The target was a single-stranded DNA binding protein.

Target sequence: MNDNAVESQEMVLSNVESEIVETGIREYDVSELMGGEALQAVCSIDATDSETKAIVFNAANNPDHKVKDFVNKQINVKDVYAEIIEIANEETGEITKVPRIVLIDADGLAYECVSVGMYSAIRKLVAIYGAPTWEPPLTVTVKQKSVGKGSMYTLQM

Starting minibinder sequence: NEEEEELAREMMEILREELKGMSPERRKKALESAAKFFEELAKSGGSPDEMFFRFLAFLLMLRRRQ

Computed backbone of the complex, before any changes:
Amino acid sequence: MNDNAVESQEMVLSNVESEIVETGIREYDVSELMGGEALQAVCSIDATDSETKAIVFNAANNPDHKVKDFVNKQINVKDVYAEIIEIANEETGEITKVPRIVLIDADGLAYECVSVGMYSAIRKLVAIYGAPTWEPPLTVTVKQKSVGKGSMYTLQM
Amino acid sequence: NEEEEELAREMMEILREELKGMSPERRKKALESAAKFFEELAKSGGSPDEMFFRFLAFLLMLRRRQ
């Protein structure tokens, strides 16, 4: 009944509408997550004070490392910063949106990449372990895979 | 759309696990927010990558509202 209501769109919507009227619970304004602005960055670190805000800013703007320099090395990932950036193909002018991922370890060091493979790995980690912050940190090994004429980064546990 | 359907199943599965960790009162509020979130997400027309990042932001919002 509770799990099935979540999996049934019609049943879930009906149940939610009934409980809102009954309880008078304040409605969350999820429109902020959907606004017309460009997709905003997401970071699992809750930046509530000067110190955490600086950590998030530096992870985004001044990462300590690039993921490419850690192939076959371990990172103990605790938090993730993620954003979607636009890249133009210089030959065709096509605009593509690609994920930029910054892994943040237990010591606050940031490891940056632009990689669809890393995005896919992070989705799988979230599916298995839930959203970060991860406690304990997840120990992962950076891997590089050949894809067509290029390469991409991914993770192995 | 097969990719969007797979993403939606993945998101619902993740949400269900998140809800299991909540008290009945918090779960009720989270379900109210989730229904609205998914309605708005369906209207947004974003790519699967954008949808996942919005969903991750939603999960973090739920955790922080404790």
């Amino acid at each position: 009944m509770n799990d099935n209501a979540v999996e049934s769109q019609e049943m879930v919507l009906s149940n939610v509408e009934s409980e809102i009227v009954e309880t008078g619970i304040r409605e969350y304004d999820v429109s902020e997550l959907m606004g017309g602005e460009a997709l905003q960055a997401v970071c699992s670190i809750d930046a509530t004070d000067s110190e955490t805000k600086a950590i998030v800013f530096n992870a985004a703007n001044n990462p300590d490392h690039k993921v490419k320099d850690f192939v076959n090395k371990q990172i103990n990932v605790k938090d993730v910063y993620a954003e979607i950036i636009e890249i133009a193909n210089e030959e065709t002018g096509e605009i593509t949106k690609v994920p930029r991922i910054v892994l943040i370890d237990a010591d606050g060091l940031a490891y940056e990449c632009v990689s669809v493979g890393m995005y896919s790995a992070i989705r799988k980690l979230v599916a298995i372990y839930g959203a970060p912050t991860w406690e304990p940190p997840l120990t992962v090994t950076v891997k590089q895979k050949s894809v067509g004429k290029g390469s991409m980064y991914t993770l192995q546990m | 759309n097969e990719e969007e359907e797979e993403l939606a199943r993945e998101m619902m599965e993740i949400l269900r696990e998140e809800l299991k960790g909540m008290s009945p009162e918090r779960r009720k509020k989270a379900l109210e927010s989730a229904a609205k979130f998914f309605e708005e997400l369906a209207k947004s027309g974003g790519s699967p990558d954008e949808m996942f990042f919005r969903f991750l932001a939603f999960l973090l919002m739920l955790r922080r509202r404790q």

All structures and binding effects here were computed rather than measured, and could be mistaken.

In the first step, L41Y left predicted binding about steady. The leucine, in the binder's second helix, had packed against target M34, which the tyrosine only grazed. The pose shifted, binder F37 left target L33, and binder M51 reached M34, perhaps offsetting the losses. The starting design remained the incumbent.

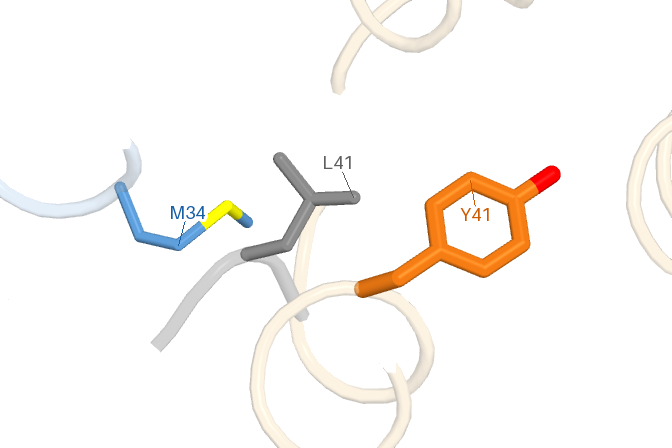
L41Y beside target M34, with the old side chain in gray, the new one in orange and target residues in blue. Only one of the repeated predictions is pictured each time, with dashes for its possible hydrogen bonds; the text counts only contacts that most of the models share.

Next came F52W, and the predicted verdict was a gain. In the third helix, tryptophan packed against the same target residues as phenylalanine had: Y119, R123 and V126. Its broader ring probably covered this patch more fully, outweighing a lost contact between binder F37 and target L33. The variant became the incumbent.

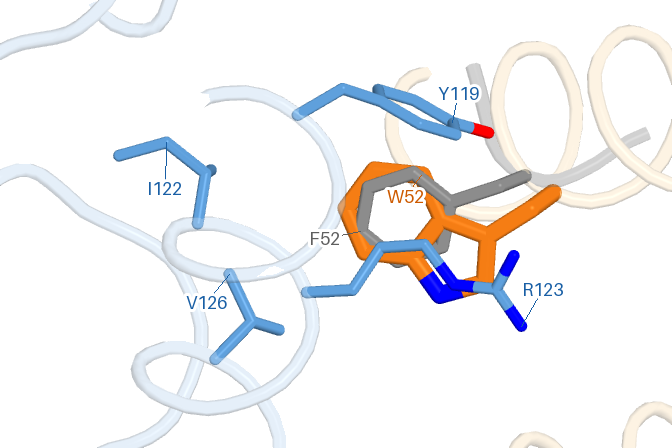
F52W with target Y119, I122, R123 and V126.

The L7W change hurt predicted binding. The leucine, in the first helix, had only brushed target R123, whereas tryptophan packed against it. Binder F37 regained target L33 and binder D49 gained a hydrogen bond to target Y119, but D49 lost its salt bridge with R123. The extra packing may have been poor compensation for that charge pair, and L7 stayed.

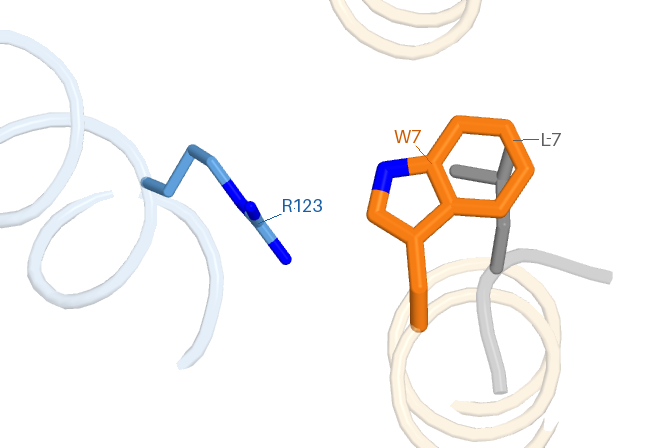
L7W beside target R123.

The E10Y variant was set against the incumbent, and its predicted binding was far inferior. This first-helix glutamate had formed a salt bridge with target R123, while the uncharged tyrosine lay against target A127 instead. Binder R54 also lost its hydrogen bond to the backbone of target L33. Losing the negative charge beside the arginine was the likeliest cause, and E10 was kept.

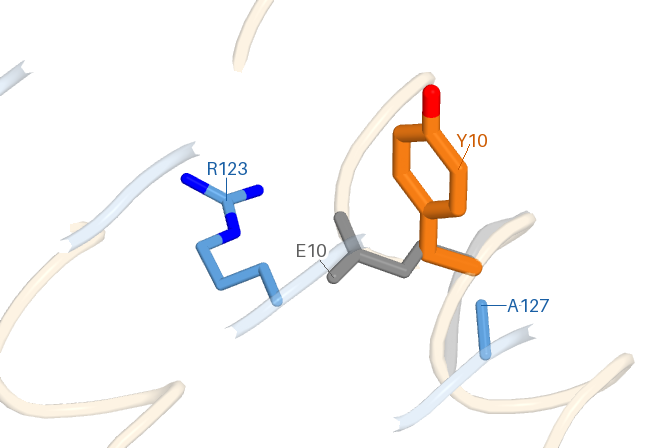
E10Y with target R123 and A127, the old binder overlaid on the new pose.

L31A made little difference to predicted binding. The leucine, in the binder's second helix, had made only glancing contact with target V16 and I20, and alanine made no lasting contact. Such peripheral packing apparently contributed little. The incumbent stood.

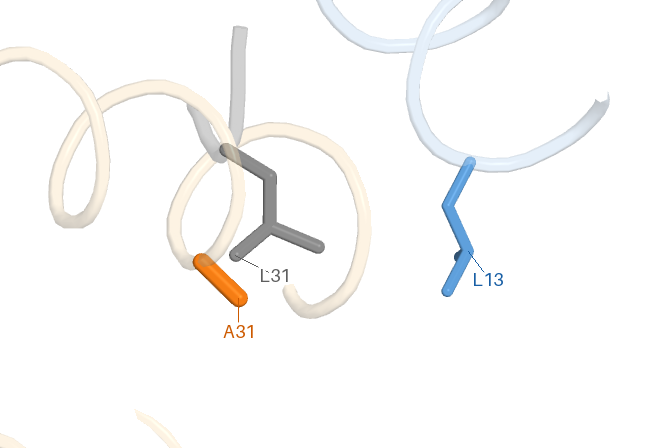
L31A near target L13.

Here L7K lowered predicted binding. In place of leucine's light touch on target R123, lysine put a positive charge close to that arginine. Repulsion plausibly outweighed a new contact between binder E10 and target A127. Together with L7W, this suggested that the surroundings of R123 were easily disturbed from position 7, whether by bulk or by charge. Leucine was retained.

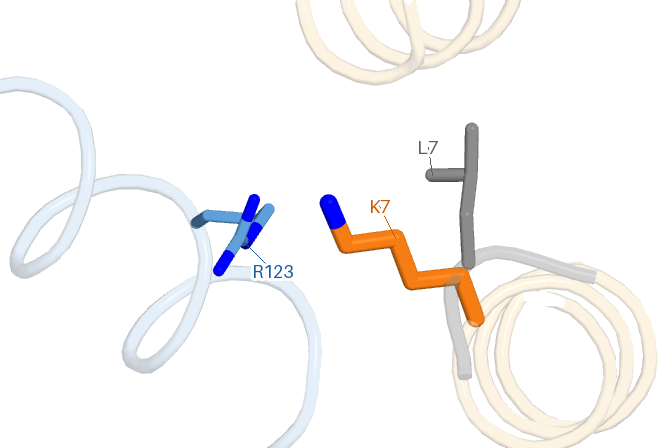
L7K beside target R123.

For L62E, the computed verdict was a gain. The leucine, late in the third helix, had no stable contact with the target, but glutamate packed against target Y28 and hydrogen-bonded to it. Salt bridges also appeared from binder K36 to target D29 and from binder R65 to target E27, although binder L59 left target A131. A carboxylate can accept a hydrogen bond where leucine cannot, which may have anchored the binder along this target loop. L62E joined F52W in the incumbent.

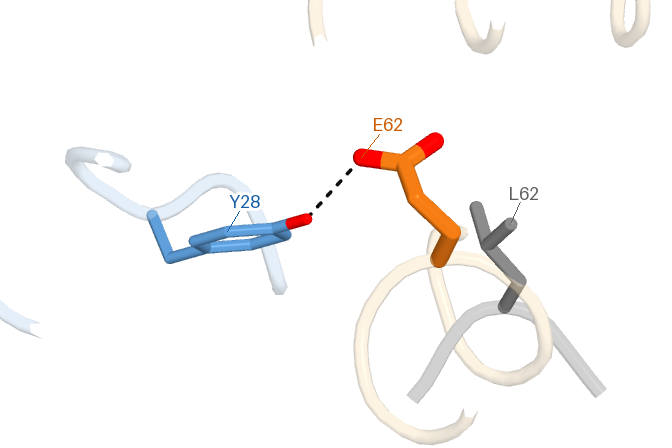
L62E beside target Y28.

The E40I change was roughly neutral for predicted binding. In the second helix, isoleucine preserved glutamate's packing on target M34 and added target S31. Meanwhile binder K36 came away from target V30, and binder R54 lost its hydrogen bond to the M34 backbone. These shifts may have cancelled out, and the substitution was not carried forward.

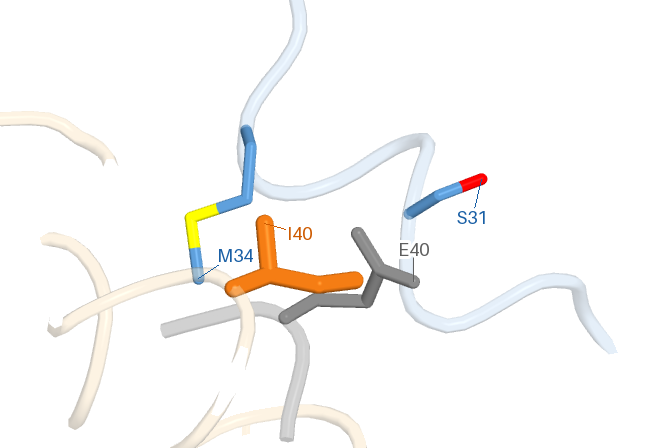
E40I with target S31 and M34.

Against the incumbent, the E62H variant was predicted to bind far more weakly. Histidine kept neither the hydrogen bond nor the packing with target Y28. Binder M61 also left Y28, and the salt bridges from binder K36 and R65 to target D29 and E27 disappeared. Like leucine before it, histidine did not engage the tyrosine, suggesting that glutamate's particular reach and charge mattered more than polarity alone. E62 stayed.

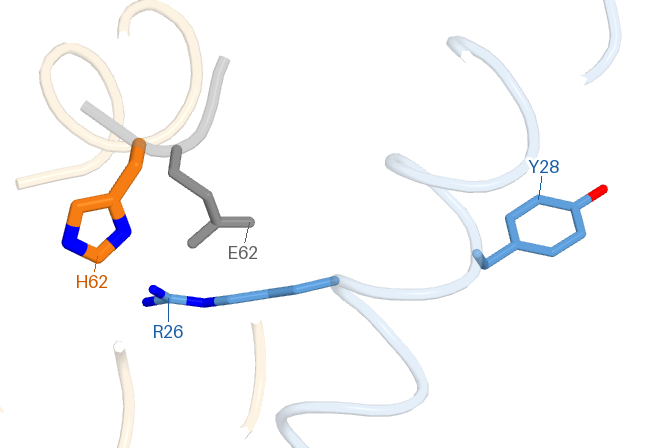
E62H with target R26 and Y28.

F37I made predicted binding much weaker. The second-helix phenylalanine had spanned target V30, L33 and M34, but the shorter isoleucine missed V30. The pose moved and binder K36 lost its salt bridge with target D29, while binder E10 and S33 picked up target A127 and Y28, respectively. The aromatic ring seemed to fit this hydrophobic face of a target helix better than a branched side chain, and it was kept.

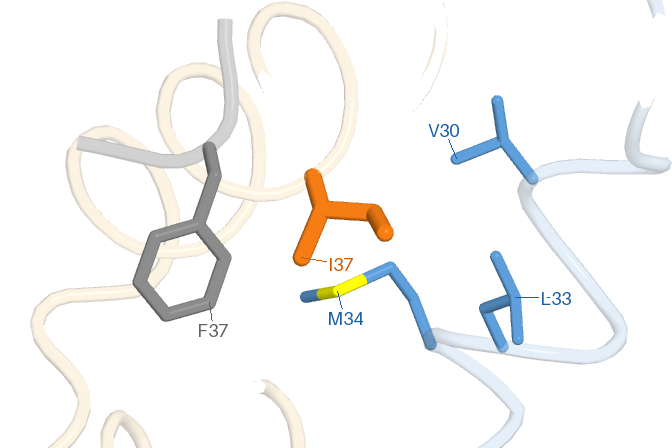
F37I with target V30, L33 and M34.

Here E10Y, now made on the incumbent carrying E62, again lowered predicted binding sharply. The glutamate had still been paired with target R123, but the variant could not be placed on the target with confidence, so no new contacts could be read from it. The result agreed with the earlier inference that this salt bridge mattered, and E10 remained.

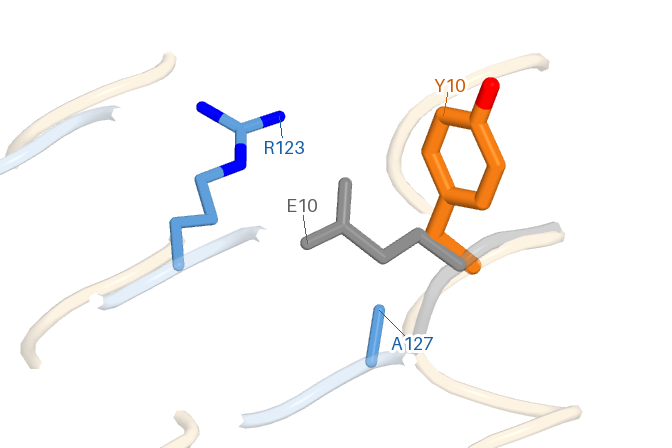
E10Y with target R123 and A127, the variant overlaid on the earlier design's pose.

With K29Q, the predicted verdict was a loss. This lysine in the binder's second helix had been in marginal contact with target E27, and glutamine had no regular partner. As the pose shifted, binder K36 and F37 lost target D29 and V30, respectively. Binder D49 exchanged a backbone hydrogen bond to target Y119 for another hydrogen bond to that residue, and binder E50 and F53 gained packing on target I84 and Y119. Even a loosely placed positive charge may have helped hold the acidic loop. The lysine was retained.

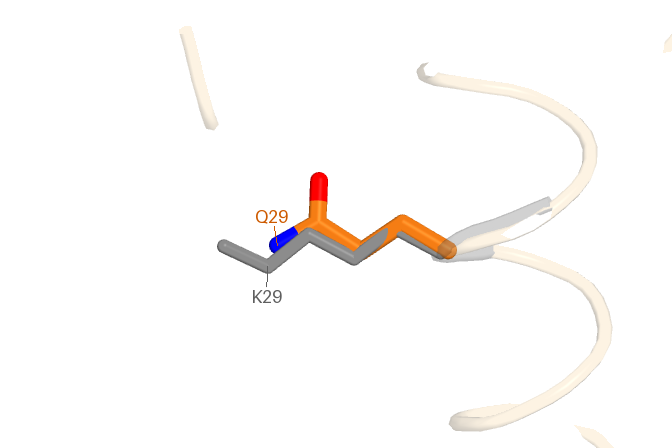
K29Q, with the old binder overlaid on the new pose and no target residue near enough to be drawn.

The L41I change hurt predicted binding. Isoleucine lost leucine's packing on target M34, and the binder resettled. Its K36 salt bridge to target D29 broke, as did the hydrogen bonds from its R54 to the backbone of target L33 and M34, although binder D49 and L56 gained contacts with target Y119 and V42. Tyrosine had been tolerated here on an earlier design with little M34 contact, so the wider disruption, perhaps caused by branching near the helix backbone, was the likelier explanation. L41 stayed.

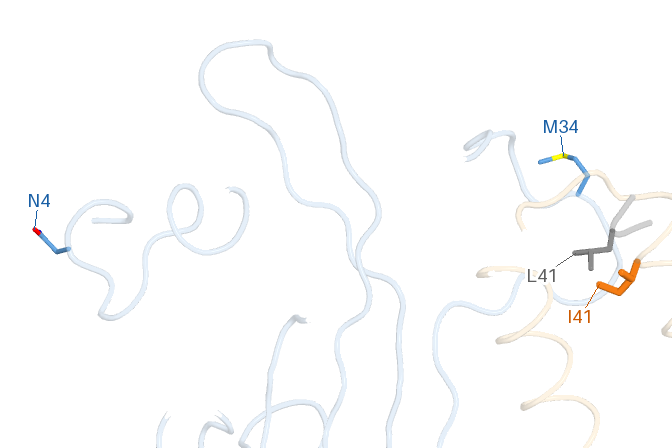
L41I with target N4 and M34.

When the K36P variant was compared with the incumbent, its modelled binding was far inferior. The lysine had paired with target D29 and packed on target V30, and proline did neither. The pose changed, separating binder F37 from V30 and binder R65 from target E27. Proline lacks a backbone NH and may also have distorted the second helix, so the lost charge could not take all the blame. The substitution was dropped.

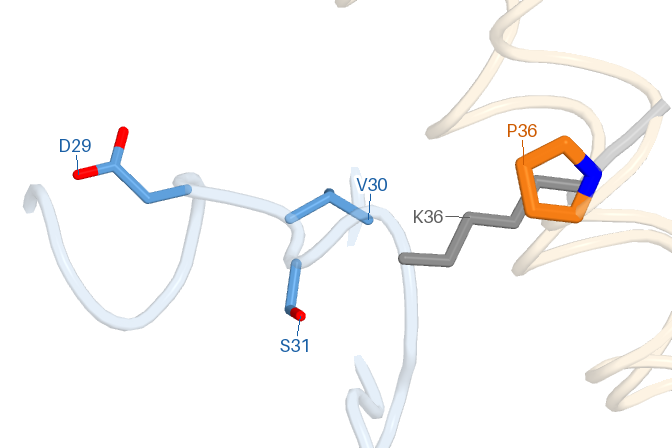
K36P with target D29, V30 and S31.

A8L made predicted binding scarcely different. Neither residue at this first-helix position stayed in contact with the target, so the larger side chain apparently had little to offer. Binder R54 lost its hydrogen bond to the backbone of target M34 without evident cost. The incumbent was unchanged.

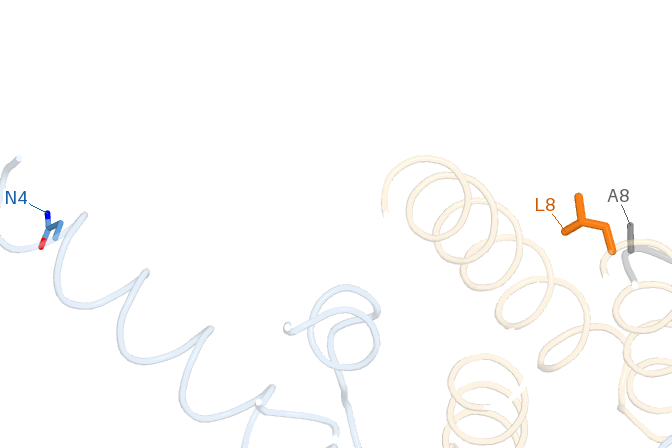
A8L near target N4.

Here R54P greatly lowered predicted binding. The third-helix arginine had hydrogen-bonded to the backbone of target L33 and M34, while proline kept only the packing on M34. In the altered pose, binder F53 traded target A41 for Y119, binder L56 reached target V42, and binder R65 lost its salt bridge with target E27. Since one of the R54 hydrogen bonds had been lost harmlessly in other steps, the damage probably came from losing both, from straining the helix, or from the combination. R54 was kept.

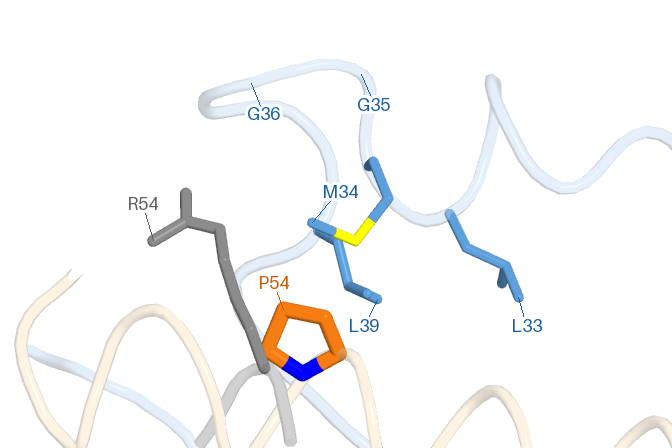
R54P with target L33, M34, G35, G36 and L39.

For F53I, the predicted verdict was a gain. The third-helix phenylalanine had rested on target strand residues A41, V42, A82, E83 and I84. Isoleucine kept all of these except E83 and added target Y119. Binder E50 and L56 also gained packing on target I84 and V42, though binder R54 lost its hydrogen bond to the backbone of target L33. The more compact side chain may have let the helix sit more snugly on the strands. This variant became the incumbent.

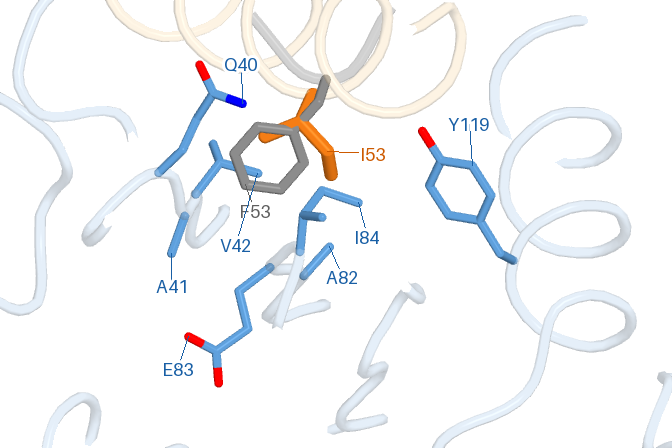
F53I with target Q40, A41, V42, A82, E83, I84 and Y119.

The best design overall thus carried F52W, F53I and L62E. It was predicted to bind far better than the starting design, and its interface was modelled with confidence.

Final sequence: NEEEEELAREMMEILREELKGMSPERRKKALESAAKFFEELAKSGGSPDEMWIRFLAFLLMERRRQ

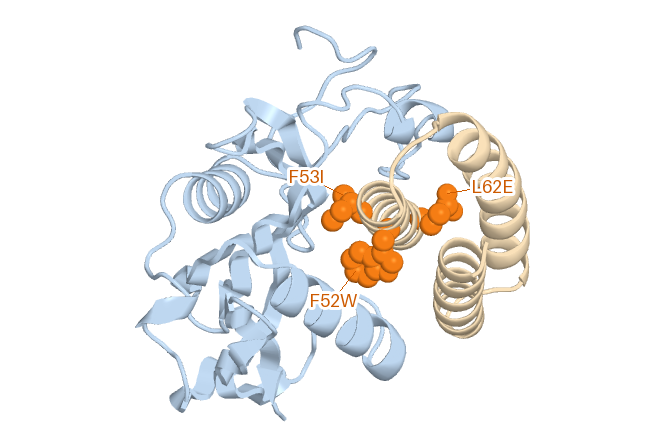
The final complex, with the target in pale blue, the binder in pale orange and the side chains that differ from the start as orange spheres.

For this target, the predictions favored a hydrophobic center with a different shape at each site: a broad aromatic at binder position 52 against target Y119, R123 and V126, a compact aliphatic at 53 on the strands around target V42 and I84, and phenylalanine at 37 across target V30, L33 and M34. Leucine at binder position 41 suited the edge of that last patch, as did arginine at 54, within reach of the target backbone.

Around this center they favored complementary polar groups: glutamate at binder position 10 for target R123, glutamate at 62 for target Y28, and lysines at 29 and 36 for the target's acidic E27 and D29. Binder R64 also gripped the backbone of target C43 to I45 and paired with target D46, though its importance was never tested. The substitutions tried at binder positions 8, 31 and 40 made little predicted difference. The predictions argued against added bulk or positive charge at binder position 7, tyrosine at 10, histidine at 62, isoleucine at 37 or 41, and proline within the helices that face the target.